Engineer: How does a binder grip a largely helical surface where leucines lie among lysines and arginines, covering the greasy parts without stranding the charges? The target is bacterial large ribosomal subunit protein uL6, and the design is an 86-residue minibinder.

Target sequence: MSKIGGKSINIKEGVSVTFEGNSVRTEGPKGSLVFEIPKGISVKTGDGKVQAAQDLPAGRQGKAEKETRSLFGLTRATIANMIKGVSEGFEKKLELSGVGYRAQISGEDLILNIGYSHPVKVKPEPGIKLSLSDNVIVVSGIDKTLVGNTAAKIRAIRPPEPYKGKGIKYQGEVIRRKVGKAAKAIGATK

Starting binder: DEEGRKKLKEILEFFVENADDENIKEIGLKAIKKFEKVGKKYPFYNANIEDFLDDKEEDIEEAKTAEEVYELLEDAVVLLELMLEQ

Co-folded model of the target and the binder:
Amino acid sequence: MSKIGGKSINIKEGVSVTFEGNSVRTEGPKGSLVFEIPKGISVKTGDGKVQAAQDLPAGRQGKAEKETRSLFGLTRATIANMIKGVSEGFEKKLELSGVGYRAQISGEDLILNIGYSHPVKVKPEPGIKLSLSDNVIVVSGIDKTLVGNTAAKIRAIRPPEPYKGKGIKYQGEVIRRKVGKAAKAIGATK
Amino acid sequence: DEEGRKKLKEILEFFVENADDENIKEIGLKAIKKFEKVGKKYPFYNANIEDFLDDKEEDIEEAKTAEEVYELLEDAVVLLELMLEQ
Repeated sequence: MSKIGGKSINIKEGVSVTFEGNSVRTEGPKGSLVFEIPKGISVKTGDGKVQAAQDLPAGRQGKAEKETRSLFGLTRATIANMIKGVSEGFEKKLELSGVGYRAQISGEDLILNIGYSHPVKVKPEPGIKLSLSDNVIVVSGIDKTLVGNTAAKIRAIRPPEPYKGKGIKYQGEVIRRKVGKAAKAIGATK
Repeated sequence: DEEGRKKLKEILEFFVENADDENIKEIGLKAIKKFEKVGKKYPFYNANIEDFLDDKEEDIEEAKTAEEVYELLEDAVVLLELMLEQ
């Protein structure tokens, strides 16, 4: 039995956790999030903490009960991220590399000049803020999944190419590079 | 998808074949990293699932037997298989 999934979660100062039917709502300084609790899982609050529990019948261990046990762990992880998100927020940083490649913010939108015939305009989904510091694109929001998905979509527009490393990468991402083919072609006659 | 399920089962088998009570933490953590690699190939893989796997890593650090670690890895396999079905 997992022990981390059963541990309570501290409710950060300024955050409230309430229930709306079978959903949990977190509200904090940066906004609010709602999460629908999976079947077989219950969530309660008390003493400044959130506790999830499994509603499994005693003595029954089938496929559905194993799935509920796994969803219990995911539910705890999700609620912990919701509390942190509405309190502190999340960020994901991307680095733009390449001569002539540029990024700029126009209103709320990110405009990328990255070697395509036209600039690429990225409109953030509600709850996401795109900002720029030098050539570092910053994706911010209270929903950790939405922040991560948005960062992945932006990287996918022009992933780093293997020869010169031009493109968009996560900050700190290690890129495998290949030797240029021109040097091999000169050496490989016949 | 069927290839993903096969890889998840192979990772669980890797743990069974290589783990004992002296190396359970090392082999268990390697298995979690392999689950991470598989999951990252799919659109369902998100930050909440990543943190779920991190919680399993923490539980593995406190585990005392190979059976305890196997149960933690089974939770990861069951979740990832459930996500593959959607």

Analyst: The structures are computed, so every binding effect drawn from them is a prediction rather than a measurement.

Engineer: What does N48V+E85K do to the interaction?

Analyst: Binder Asn48 rests against target Thr78 and hydrogen-bonds to Asn81 and Thr145, while binder Glu85 pairs with target Lys63, near Glu67. The mutant is predicted to loosen the interaction greatly, so the starting design remains the incumbent. No reliable pose emerges. Lost hydrogen bonds or the reversed charge could each be responsible.

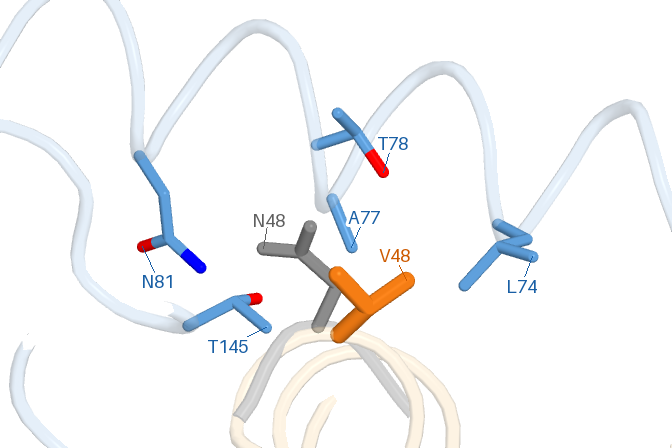
N48V laid onto the earlier pose, with the old side chain gray, the new one orange, and target residues including Thr78, Asn81 and Thr145 blue. In every panel, a dashed line is a polar contact in that particular model; a bond that most other predictions lack is treated as absent in the text.

Engineer: Categorise A47G: affinity-enhancing, reducing or neutral.

Analyst: Ala47, in the binder's third helix, sits against target Lys144. The substitution is predicted to reduce affinity and is dropped. The binder's placement becomes uncertain, perhaps because glycine removes a contacting methyl group and makes the helix more flexible.

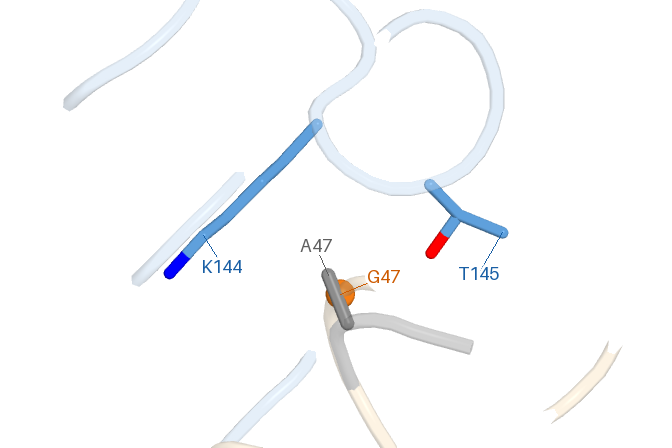
A47G beside target Lys144 and Thr145.

Engineer: With D75E+V78Y, does the binder become less sticky?

Analyst: In its fourth helix, Asp75 forms a salt bridge with target Arg69 and a backbone hydrogen bond with Ser70, and binder Val78 nestles against target Lys66, Glu67 and Ser70. Yes, it is predicted to be far less sticky, and the incumbent stays. It finds no dependable pose. Either larger side chain might crowd the target helix.

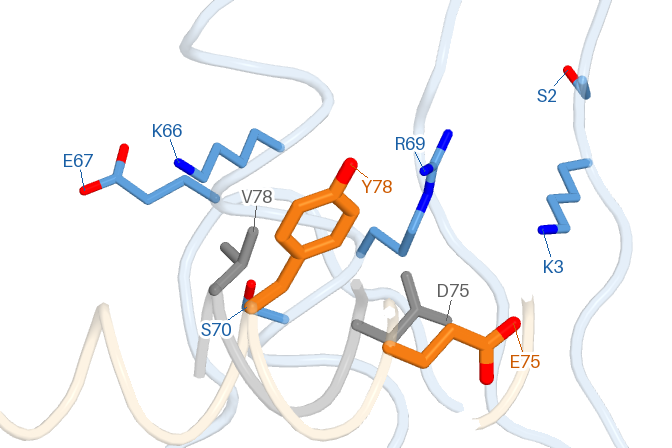
D75E+V78Y with target Lys66, Glu67, Arg69 and Ser70.

Engineer: Where does V77K+M83K land relative to the incumbent?

Analyst: Both sit in the binder's fourth helix, where Val77 has no consistent target contact and Met83 grazes target Leu71 and Leu74. The mutant lands above it in predicted binding and becomes the incumbent. Lys77 still lacks a steady partner, and Lys83 just brushes target Leu74. The contacts don't explain the gain, and neither substitution can be credited alone.

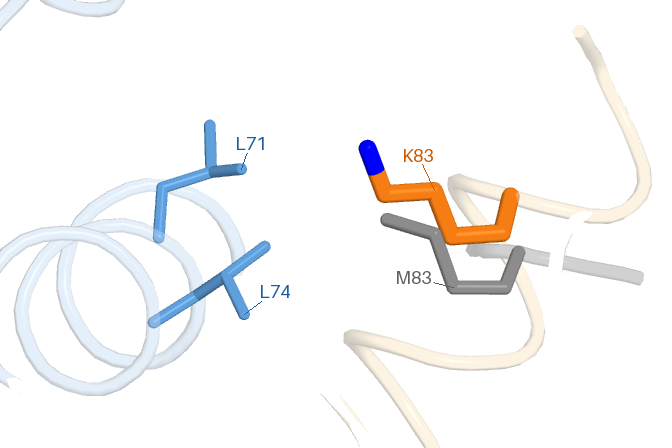
M83K near target Leu71 and Leu74.

Engineer: Does E71D sacrifice binding strength?

Analyst: Glu71, also in the binder's fourth helix, only skims target Arg69. No, predicted strength improves, and E71D is carried forward. Aspartate keeps the charge on a shorter side chain and makes the same marginal contact, so the cause is unclear.

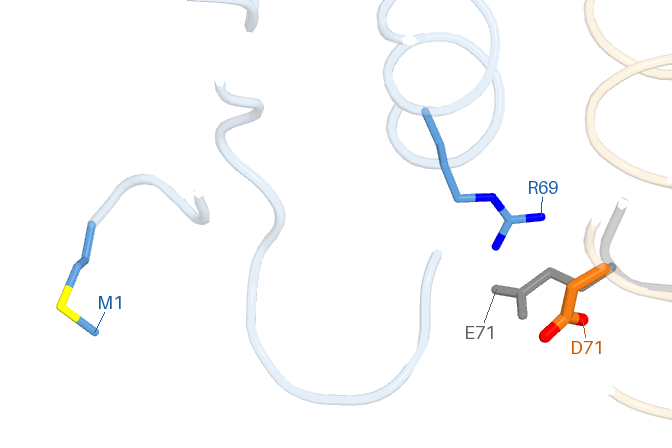
E71D with target Met1 and Arg69.

Engineer: Briefly: V78E and binding?

Analyst: Binder Val78 lies against target Lys66, Glu67 and Ser70. The substitution severely impairs predicted binding and is discarded. No trustworthy pose remains. Glutamate plausibly fits poorly where a compact nonpolar group sat, and target Glu67 may repel it.

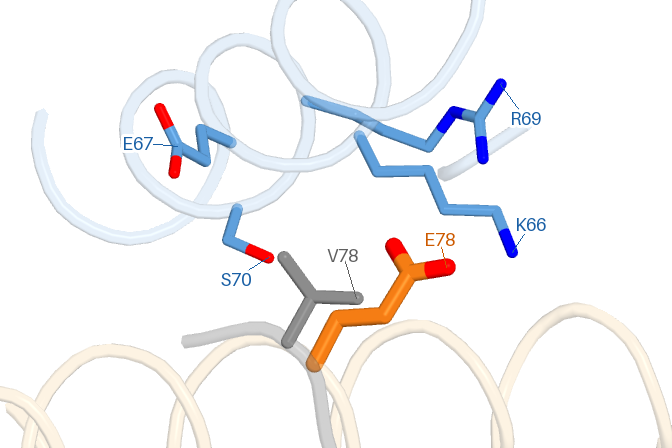
V78E among target Lys66, Glu67, Arg69 and Ser70.

Engineer: Say what A47G does to the interaction on the present incumbent.

Analyst: Binder Ala47 still leans on target Lys144. The modelled interaction loosens sharply, so alanine stays. Again there is no convincing pose, suggesting that the substitutions adopted since cannot make up for the missing methyl group.

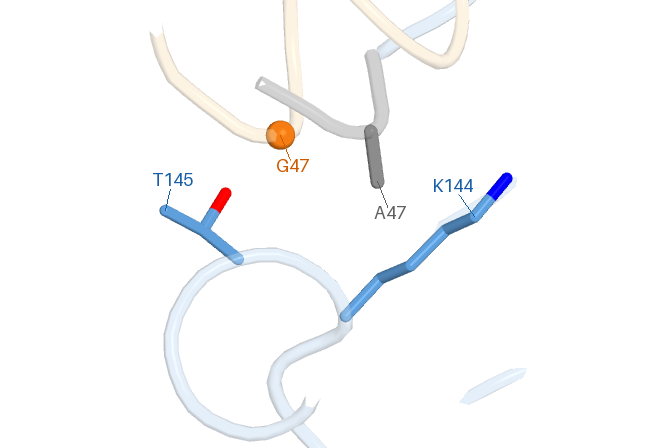
A47G next to target Lys144 and Thr145.

Engineer: How would you categorise A47W?

Analyst: It replaces that same small contact with target Lys144. It is predicted to be strongly affinity-reducing and is not kept. The binder has no settled placement. The indole ring may be too bulky, which, taken with glycine, suggests a narrow size preference.

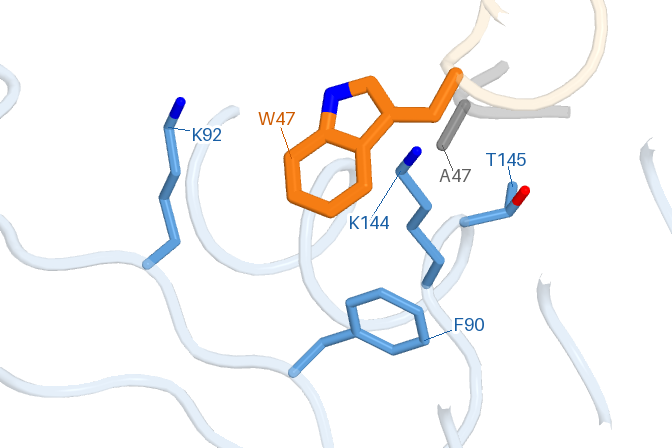
A47W with target Phe90, Lys92, Lys144 and Thr145.

Engineer: Is the V78Q mutant less sticky toward the target?

Analyst: It gives up the valine facing target Lys66, Glu67 and Ser70. Yes, it is computed to be much less sticky, so valine remains. The pose is unreliable here too. Glutamine is neutral, so charge repulsion alone cannot explain this position; length or polarity seems a likelier shared problem.

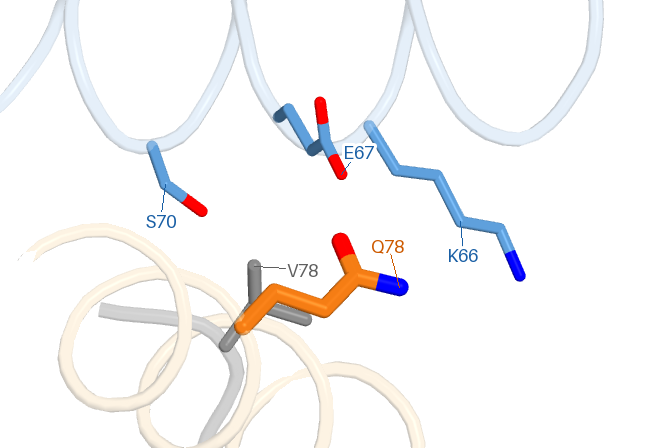
V78Q beside target Lys66, Glu67 and Ser70.

Engineer: Where does V78N+L79Q land against the incumbent?

Analyst: Alongside that valine, binder Leu79 covers target Ser70 and Leu74. The mutant lands far below in predicted binding and is set aside. No credible arrangement emerges. Two amides probably spoil a nonpolar patch, though their separate effects are unknown.

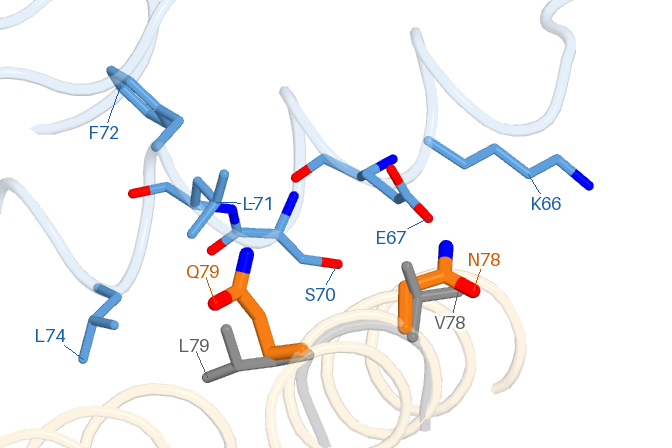
V78N+L79Q laid onto the earlier pose, with target Lys66, Glu67, Ser70, Leu71 and Leu74.

Engineer: Does A47Q sacrifice strength?

Analyst: The binder's alanine meets target Lys144 with just a methyl for a side chain. Yes, much predicted strength is sacrificed, and the incumbent stands. The complex cannot be placed with confidence. Glutamine suits helices well, so its size or polarity is the more likely trouble.

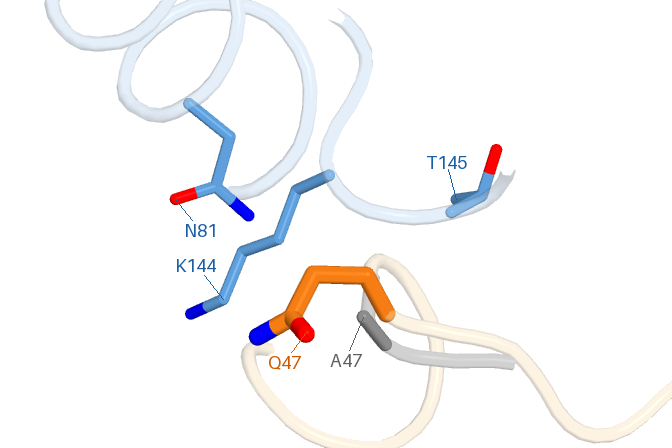
A47Q laid onto the earlier pose, near target Asn81, Lys144 and Thr145.

Engineer: Briefly: D51S and binding?

Analyst: Asp51, in the binder's third helix, hydrogen-bonds to target Asn81 and forms a salt bridge with Lys144. The substitution improves predicted binding and joins the incumbent. Ser51 hydrogen-bonds to both target residues. A small hydroxyl may satisfy them at a lower cost in shed water than a carboxylate pays.

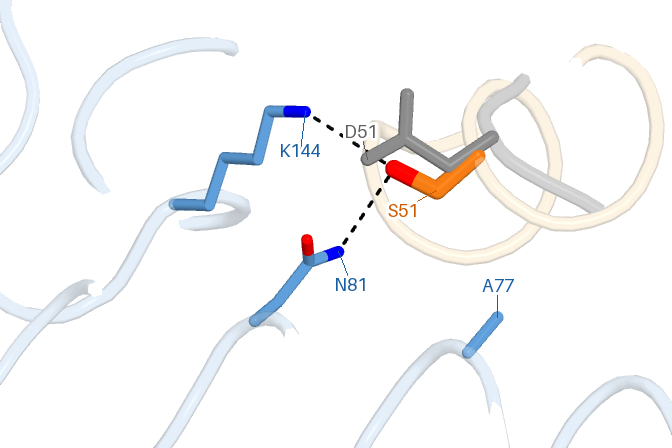
D51S with target Ala77, Asn81 and Lys144.

Engineer: What does E85P do to the interaction?

Analyst: Glu85, near the end of the binder's fourth helix, pairs with target Lys63 while lying close to the like-charged Glu67. The predicted interaction loosens greatly, so glutamate is retained. Pro85 makes no lasting target contact, and binder Glu74 loses its salt bridge to target Arg69. Besides removing a charge pair, proline may distort the helix end and shift its seating.

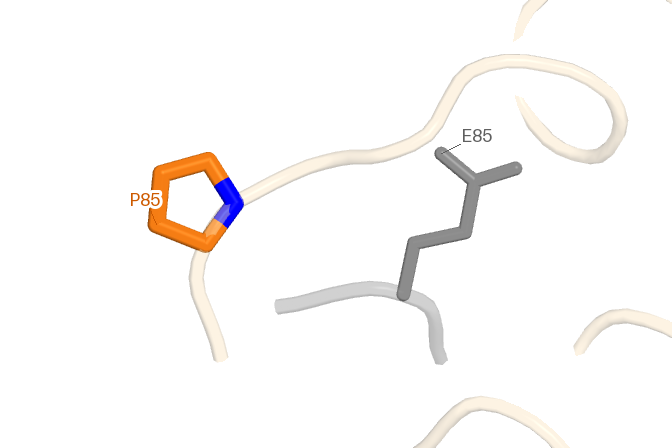
E85P with the old binder laid onto the new pose and no target residue near enough to draw.

Engineer: Categorise D55K.

Analyst: Asp55, in the binder's third helix, began with a salt bridge to target Arg76 but now only grazes Arg76 and Ala77. The substitution is predicted to be strongly affinity-reducing and is rejected. No clear pose results. A positive charge near that arginine is plausibly repelled.

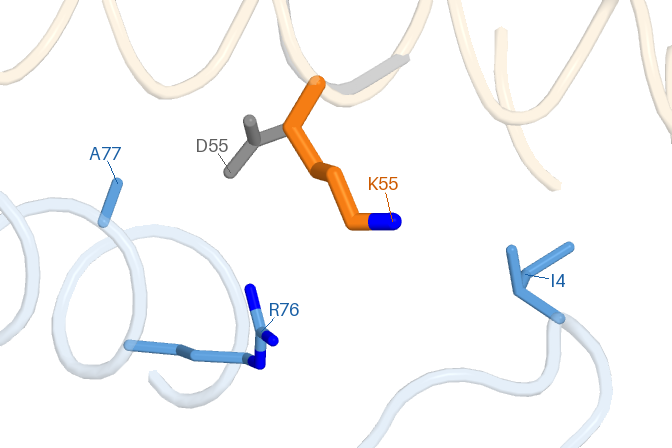
D55K near target Ile4, Arg76 and Ala77.

Engineer: With S51D+D55E, does the binder become less sticky?

Analyst: Binder Ser51 hydrogen-bonds to target Asn81 and Lys144, and binder Asp55 lightly touches target Arg76 and Ala77. Yes, it is predicted to be far less sticky, and neither substitution is kept. Yet Asp51 holds target Asn81 and regains the Lys144 salt bridge, Glu55 pairs with target Arg76, and binder Asn48 adds a hydrogen bond to target Thr78. These contacts don't explain the loss. Undoing D51S probably contributes, while the share of D55E is unknown.

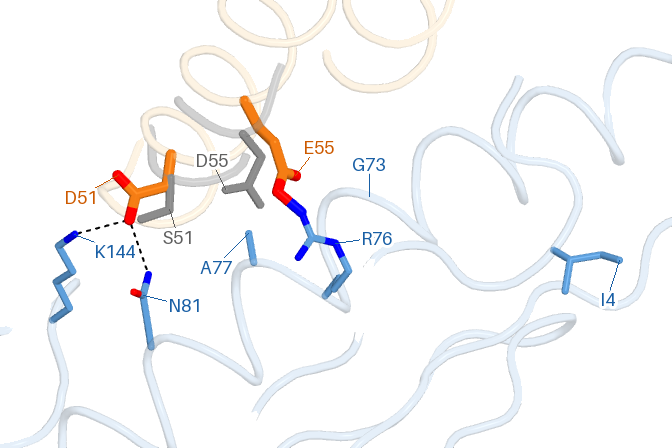
S51D+D55E with target Arg76, Ala77, Asn81 and Lys144.

Engineer: Which design is best overall?

Analyst: The one carrying D51S+E71D+V77K+M83K. Its predicted binding is far better than the start's, and its interface is modelled with confidence.

Final binder: DEEGRKKLKEILEFFVENADDENIKEIGLKAIKKFEKVGKKYPFYNANIESFLDDKEEDIEEAKTAEEVYDLLEDAKVLLELKLEQ

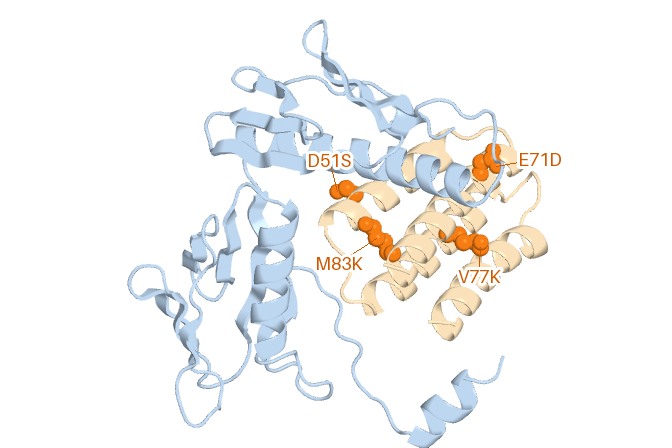
The whole final complex, with the target pale blue, the binder pale orange, and side chains that differ from the start as orange spheres.

Engineer: What does this target want from a binder?

Analyst: The predictions favor a nonpolar center flanked by acids. Binder Phe52, Val78, Leu79 and Leu82 cover the target helix around Ser70, Leu71 and Leu74. Binder Glu74 pairs with target Arg60, Lys66 and Arg69, binder Asp75 with Arg69, and binder Glu85 with Lys63. Of these binder positions, only 78 and 85 are varied alone, so the others' roles rest mainly on modelled contacts.

Toward target Asn81, Lys144 and Thr145, the predictions favor compact binder residues: alanine at 47, a hydrogen-bonding asparagine at 48, and serine over aspartate at 51. At the margin they favor aspartate at 71 and the lysine pair at 77 and 83, for reasons the contacts leave open.

They argue against shrinking or enlarging binder Ala47, putting longer or polar side chains at 78, lysine at 55, or proline at 85. Even on this positively charged site, extra salt bridges do not guarantee better predicted binding.